Student: The target is a bacterial TfoX/Sxy family protein: MDTAERYATVVKALRRSRGVTTDAKGGFGTGALKTNDRIFAMLASGDRFVVKLPRSRVDALVDAGEGERYDPRHDGRLMKEWLVVGSRDGARWLALAKEALQFVRG

The starting binder is a nanobody: QVQLVESGGGSVQAGGSLRLSCAASGNISSLFNVGWFRQAPGKEREGVAALNPRSGLTYYADSVKGRFTVSLDNAKNTVYLQMNSLKPEDTALYYCAARLRPSDKYTLDSSAYDYWGQGTQVTVSA

This is the structural model for those sequences.
């Protein structure tokens, strides 16, 4: 399963959740996942799956070897509340996206 | 203390391929990133590719995307750089480098790296 297909599976699972919307531009299953008009998960450039989490959670996951901090411009300005997920496991992607939904929703 | 030894450099015609190896002392999975850097005469050292041995994340400079692949063999404690479709512009001294901990510097920024090999020469003739 390629990265776009894996992400589309996450979108399919979550778009039925209350208050979850997707950015429809860019085709089926490619838009960012949003709640309260804020992005909580997306497939970024370079086939990187990124999720919005509390800083302390990002720190813990990076220290555990489960990802790296997101640098969208490749200039060293690391986003403190965004994790680039290392796993290629769709179940893990969905779990982290659900955690991100909880964080951003509330 | 990490020691890094590169090998696999050489001369090749444009369009050819080479595979570089970086053998690490100690457990390579304890490193945060292993990266490949290169320096051509008269130019600054630049990042080429990197990987995180634990997360599996890989990074590539735009100039090498689609042509170079970084990979890891844990059993041999070795990182590889497969270089395909080589161009004369790829001619440089190639270094393997490692960092132990995350930082607020970009993964292909040479100043983010603490341990360096001696380098292996890659020469691509037209």
């Amino acid at each position: 399963m390629d990265t776009a297909e894996r992400y589309a599976t996450v979108v399919k699972a979550l778009r039925r959740s209350r208050g979850v919307t997707t950015d429809a531009k860019g085709g089926f299953g490619t838009g960012a996942l949003k709640t309260n008009d804020r992005i909580f998960a997306m497939l970024a450039s370079g086939d990187r799956f990124v999720v919005k989490l509390p800083r302390s959670r990002v720190d813990a996951l990076v220290d555990a070897g489960e990802g790296e901090r997101y640098d969208p411009r490749h200039d060293g300005r690391l986003m403190k509340e965004w994790l680039v997920v290392g796993s290629r496991d769709g179940a893990r992607w969905l779990a982290l996206a659900k955690e991100a939904l909880q964080f951003v929703r509330g | 203390q990490v020691q890094l030894v590169e090998s696999g450099g050489g001369s090749v015609q444009a369009g050819g391929s080479l595979r570089l190896s970086c053998a690490a002392s100690g457990n390579i999975s304890s490193l945060f990133n292993v990266g490949w850097f290169r320096q051509a005469p008269g130019k600054e050292r630049e990042g080429v590719a990197a990987l995180n041995p634990r997360s599996g994340l890989t990074y590539y400079a735009d100039s090498v995307k689609g042509r170079f692949t970084v990979s890891l063999d844990n059993a041999k404690n070795t990182v590889y750089l497969q270089m395909n479709s080589l161009k004369p512009e790829d001619t440089a001294l190639y270094y393997c480098a490692a960092r132990l901990r995350p930082s607020d510097k970009y993964t292909l920024d040479s100043s983010a790296y603490d341990y360096w090999g001696q380098g292996t020469q890659v020469t691509v003739s037209a």

Numbering each chain sequentially, how does the nanobody sit?

Tutor: Mostly on its CDR2 loop, which lies along the target's Asp63 to Glu68 and reaches Val84 and Gly86. The binder's Asn33, Asn52 and Tyr59 hydrogen-bond to target Glu68, and Tyr106 in CDR3 rests on target His74. All structures and outcomes here are computed, with no experimental check.

Student: Take leucine 57 to tryptophan with tyrosine 59 to methionine. In CDR2, Leu57 lies against the target's Gly67, Glu68, Val84 and Gly86, while Tyr59 bonds to Glu68. Does this design at least match the start?

Tutor: No, it is predicted to fall far short, with no reliable pose. Tryptophan may be too bulky, and methionine lacks tyrosine's hydroxyl, but either swap could be responsible.

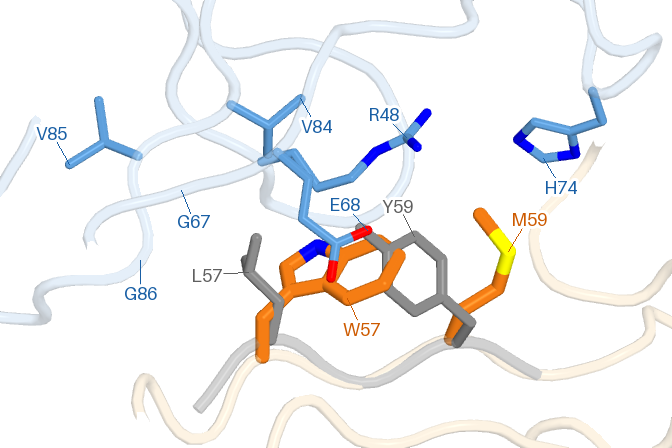
Leucine 57 to tryptophan and tyrosine 59 to methionine, overlaid on the earlier pose near Gly67, Glu68 and Val84, with old side chains gray, new ones orange and target residues blue. Only one of the repeated predictions is pictured each time, with dashes for its possible hydrogen bonds; the discussion ignores those that don't recur across predictions.

Student: Arg54 hydrogen-bonds to the target's Asp63 backbone and touches Gly65; Asp104 in CDR3 only grazes Gly76 and Leu78. After arginine 54 to histidine and aspartate 104 to glutamate, how well does it bind?

Tutor: Much less well, the prediction says, and its placement becomes uncertain. Histidine may lack arginine's reach, though the swaps aren't separated.

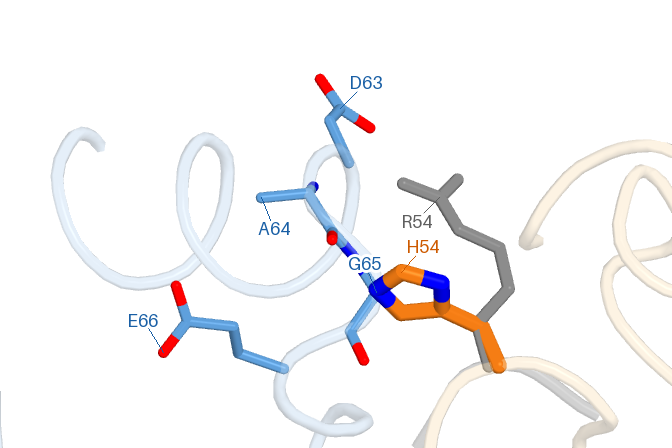
Arginine 54 to histidine, overlaid on the earlier pose near target Asp63 to Glu66.

Student: How is binding affected by asparagine 33 to lysine, in CDR1, with tyrosine 106 to histidine? The old residues meet target Glu68 and His74, respectively.

Tutor: Positively, as modelled. Lys33 forms a salt bridge with Glu68, while His106 bonds to the His74 backbone and touches Asp75. CDR2 also gains backbone hydrogen bonds to target Ser87 and Arg88. Charge pairing may help, but neither swap alone earns the credit. This becomes the parent sequence, the best so far, on which later swaps build.

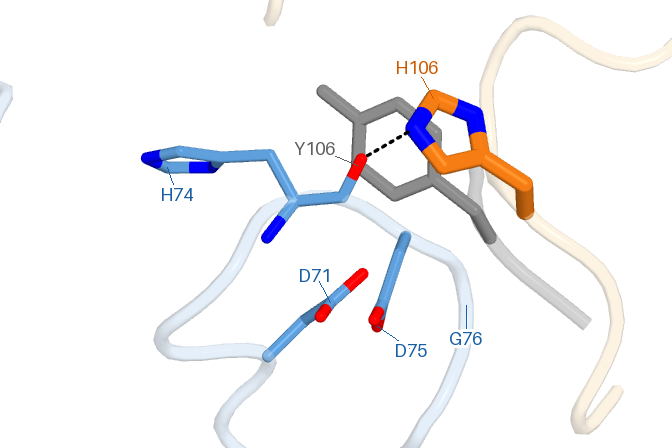
Tyrosine 106 to histidine, near target His74 and Asp75.

Student: Phe32 in CDR1 now rests on target Glu68. Does phenylalanine 32 to tyrosine bind at least as well as the parent sequence?

Tutor: No, it is predicted to be far worse, and no dependable pose emerges. The contacts don't explain why an added hydroxyl costs so much.

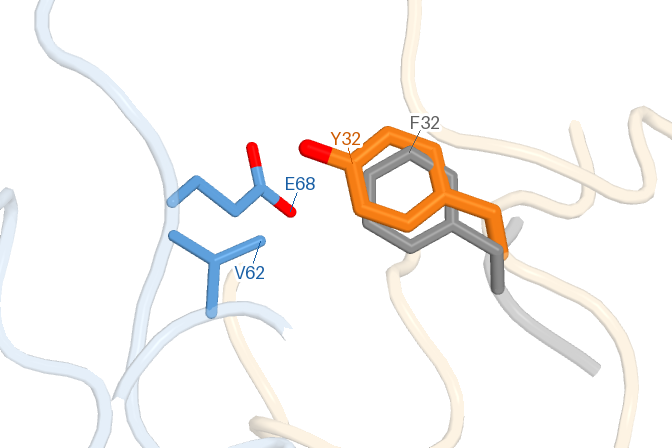
Phenylalanine 32 to tyrosine, near target Val62 and Glu68.

Student: Thr58 in CDR2 hydrogen-bonds through its backbone to target Arg48. After phenylalanine 32 to tyrosine together with threonine 58 to aspartate, how does it fare?

Tutor: Probably better than the parent sequence. Tyr32 rests on Glu68, and Asp58 keeps the backbone bond while adding a salt bridge to Arg48. Since Tyr32 alone does badly, aspartate makes the difference, presumably by pairing with that positive charge. Both swaps carry forward.

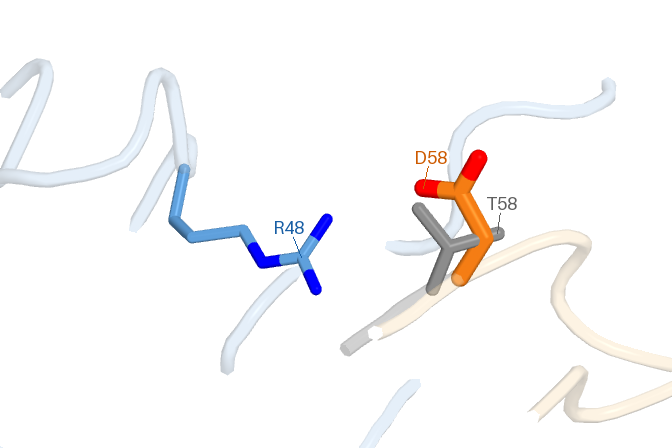
Threonine 58 to aspartate, beside target Arg48.

Student: What about tyrosine 32 to arginine with proline 53 to lysine? Tyr32 leans on target Glu68, and Pro53's backbone bonds to Arg88.

Tutor: Predicted binding suffers. Arg32 reaches the Asp63 backbone, but the binder's Arg54 loses its bond there, and Lys53 only brushes Arg88. Losing proline may loosen CDR2, or lysine may sit poorly near another positive charge; Arg32 could also contribute.

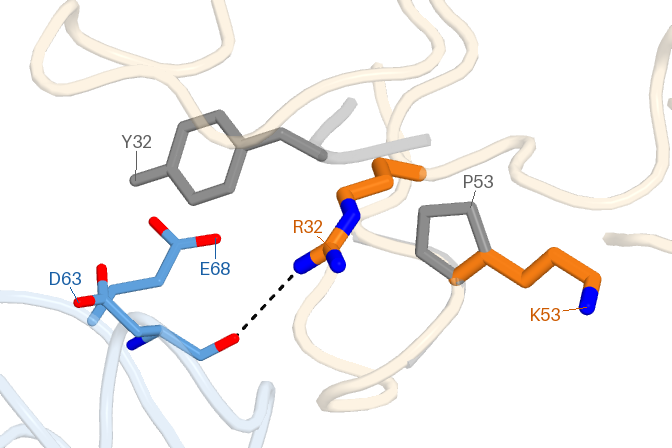
Tyrosine 32 to arginine and proline 53 to lysine, with target Asp63 and Glu68.

Student: Asn52 in CDR2 touches and hydrogen-bonds to target Glu68. Does asparagine 52 to methionine hold up against the parent sequence?

Tutor: Yes, and is predicted to surpass it. Met52 gives up the hydrogen bond and lies against Gly65 and Glu68. Tyr32 shifts from Glu68 to Gly65 and bonds to the target's Val62 backbone. A flexible, nonpolar side chain seems to fit this glycine-containing surface better. This is the new parent sequence.

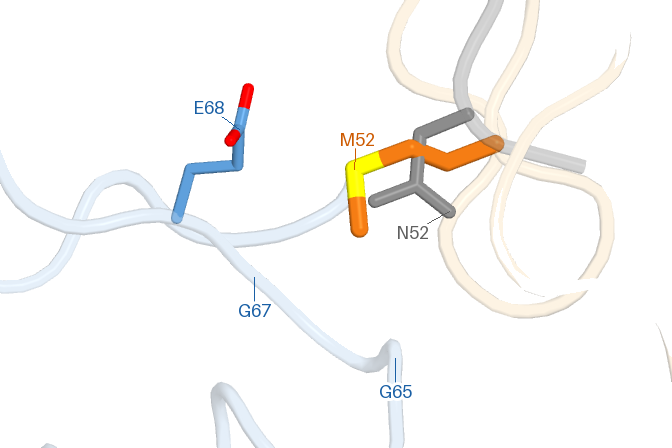
Asparagine 52 to methionine, near target Gly65, Gly67 and Glu68.

Student: Leu57 now touches target Arg48 as well as Gly67, Glu68, Val84 and Gly86. After leucine 57 to aspartate, how well does it bind?

Tutor: Probably far less well; it has no convincing pose. Despite Arg48 nearby, aspartate would bring negative charge beside Glu68 and give up nonpolar contact with Val84.

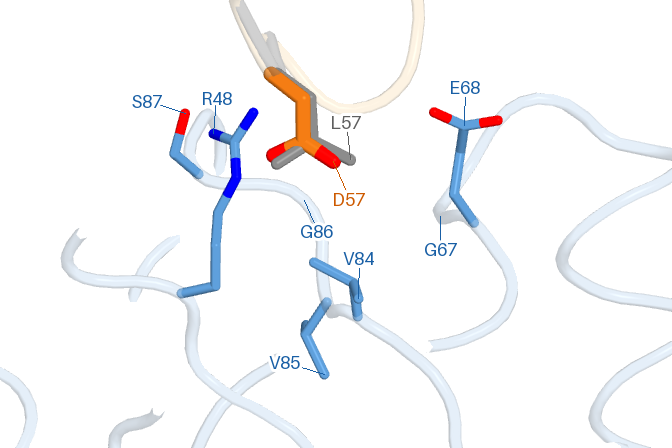
Leucine 57 to aspartate, overlaid on the earlier pose near target Arg48, Glu68 and Val84.

Student: How is binding affected by lysine 33 to glycine with glycine 56 to aspartate? Lys33 pairs with target Glu68, and Gly56's backbone bonds to Ser87.

Tutor: Very negatively, in the prediction. Gly33 has no lasting contact, and Tyr32 loses its bond to Val62, although Asp56 keeps the Ser87 bond and touches Arg88. Adding glycine might loosen CDR1, and removing it might strain CDR2; the effects can't be separated.

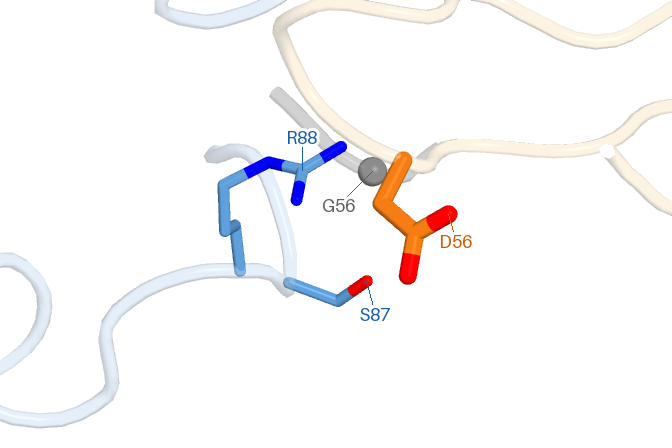
Glycine 56 to aspartate, near target Ser87 and Arg88.

Student: In CDR3, neither His106 nor Asp109 now holds a steady target contact. Does histidine 106 to tyrosine with aspartate 109 to serine keep up with the parent sequence?

Tutor: Yes, it is predicted to roughly match it. Neither new residue engages the target, which may explain the tolerance. The binder's Asp104 gains a salt bridge to target Arg69 while Lys33 loses its own to Glu68. The parent sequence stays.

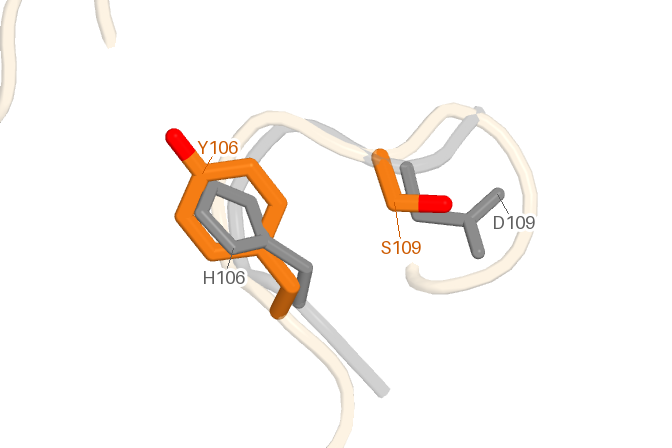
Histidine 106 to tyrosine and aspartate 109 to serine, with no target residue near enough to draw.

Student: Ser29 in CDR1 has no steady partner, while Lys33 pairs with target Glu68. After serine 29 to leucine and lysine 33 to asparagine, how does it bind?

Tutor: Probably about as well as before. Leu29 just grazes Arg88, and Asn33 makes no stable contact. The salt bridge therefore looks dispensable in this setting. Neither swap is kept.

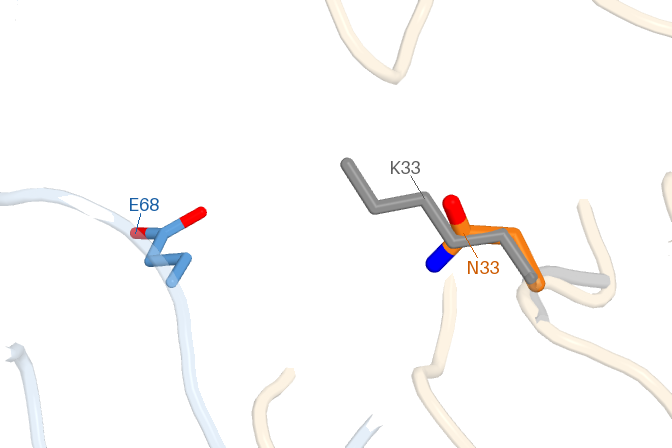
Lysine 33 to asparagine, near target Glu68.

Student: Tyr59 rests on target Glu68 and hydrogen-bonds to it. What does tyrosine 59 to lysine do?

Tutor: It lowers predicted binding. Lys59 forms a salt bridge with Glu68, but Lys33 and Met52 lose their contacts there, and Gly56 loses its bond to Ser87. Charge seems a poor substitute for a ring that both covers Glu68 and bonds to it.

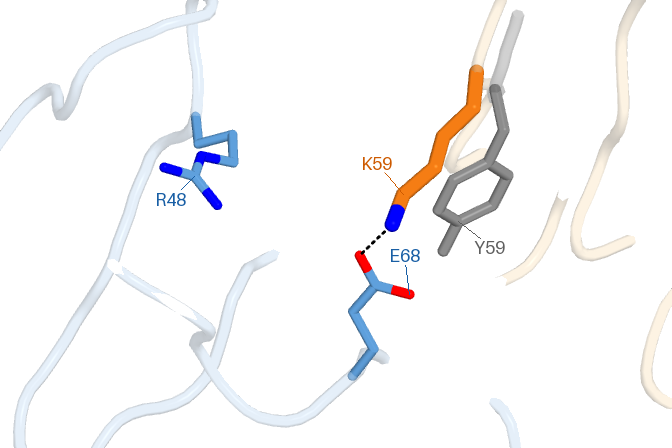
Tyrosine 59 to lysine, with target Arg48 and Glu68.

Student: Arg54 now bonds to the target's Ala64 backbone and touches Gly65. Ser55 makes backbone-to-backbone bonds with Gly65, Ser87 and Arg88, and touches Glu66. Does arginine 54 to glutamine with serine 55 to alanine equal the parent sequence?

Tutor: No, it is predicted to fall well short, without a trustworthy pose. Arginine's reach may matter, or serine's hydroxyl may help shape the turn. Either loss could account for it.

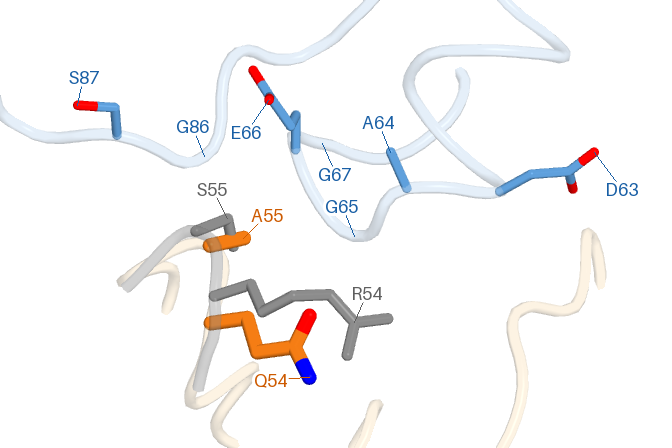
Arginine 54 to glutamine and serine 55 to alanine, near target Ala64, Gly65, Glu66 and Ser87.

Student: And after serine 55 to glutamine alone, at that spot between the target's Gly65 and Ser87 loops?

Tutor: It probably binds much less well. Gln55 adds hydrogen bonds to Asp89 and the Gly86 backbone, but loses the backbone bond to Gly65. Gly56 also loses Ser87, and Tyr32 leaves Val62 and Gly65 for Glu68. The longer side chain apparently disturbs the close fit, outweighing its new bonds.

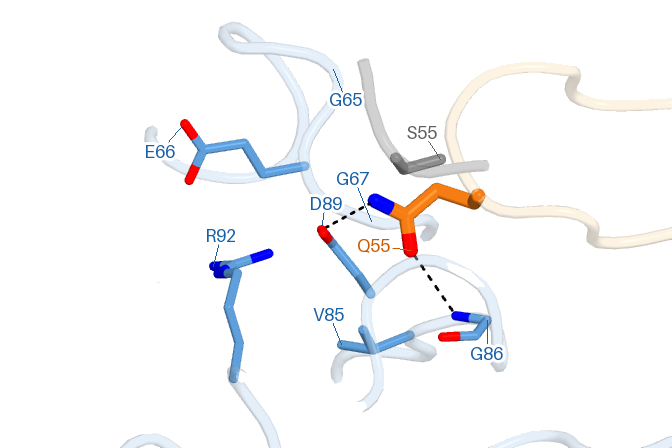
Serine 55 to glutamine, near target Gly65, Glu66, Gly86 and Asp89.

Student: Tyr32 bonds to the target's Val62 backbone and covers Gly65. How is binding affected by tyrosine 32 to glycine?

Tutor: It drops sharply in the prediction. Gly32 holds no steady contact, Lys33 loses Glu68, and Met52 loses Gly65. The ring probably supports its neighbors as well as making contacts itself.

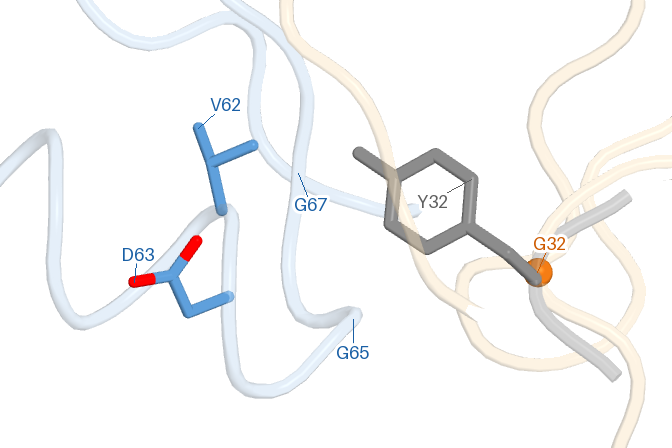
Tyrosine 32 to glycine, near target Val62 and Gly65.

Student: Leu57 sits against the target patch around Val84, and Asp58 pairs with Arg48. Does leucine 57 to phenylalanine with aspartate 58 to phenylalanine match the parent sequence?

Tutor: No, it is predicted to be far worse, with no credible pose. Phe58 cannot form the salt bridge, and Phe57 may crowd the patch, though their shares are unknown.

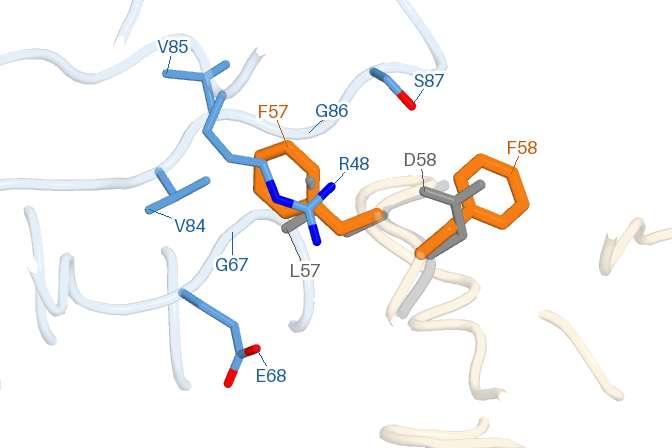
Leucine 57 and aspartate 58 to phenylalanine, overlaid on the earlier pose near target Arg48, Glu68 and Val84.

Student: Which design is best overall?

Tutor: The one carrying Tyr32, Lys33, Met52, Asp58 and His106. It is predicted to bind far better than the start, with a confidently modelled interface: QVQLVESGGGSVQAGGSLRLSCAASGNISSLYKVGWFRQAPGKEREGVAALMPRSGLDYYADSVKGRFTVSLDNAKNTVYLQMNSLKPEDTALYYCAARLRPSDKHTLDSSAYDYWGQGTQVTVSA

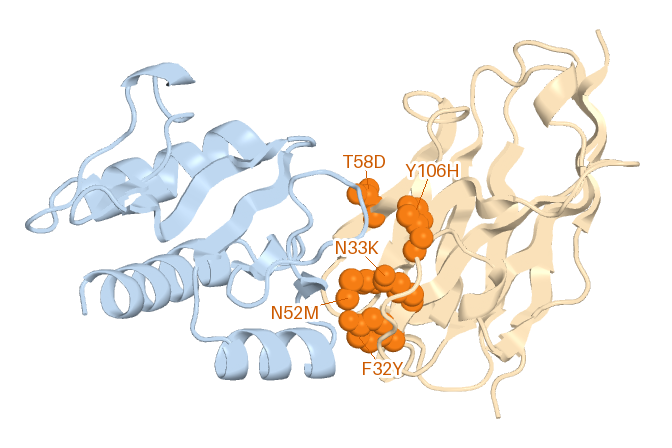
The whole final complex, with the target pale blue, the binder pale orange and side chains that differ from the start as orange spheres.

Student: So what does this target want from a binder?

Tutor: The predictions favor a CDR2 whose backbone fits closely against the target's Gly65, Ser87 and Arg88. On the binder, they favor nonpolar methionine at 52, small serine at 55, leucine at 57 against Val84, acidic aspartate at 58 facing Arg48, and tyrosine at 59 on Glu68. Tyrosine at 32 serves well alongside Asp58 and Met52. Pro53, Arg54 and Gly56 are safest kept, though each is changed only in combination. Positions 29, 106 and 109 look more forgiving, and 33 can accept lysine or asparagine.

The predictions disfavor negative charge at 57, and possibly aromatic bulk there, along with a long side chain at 55, lysine at 59 and glycine at 32. An added salt bridge or hydrogen bond appears worthwhile only when the surrounding fit survives.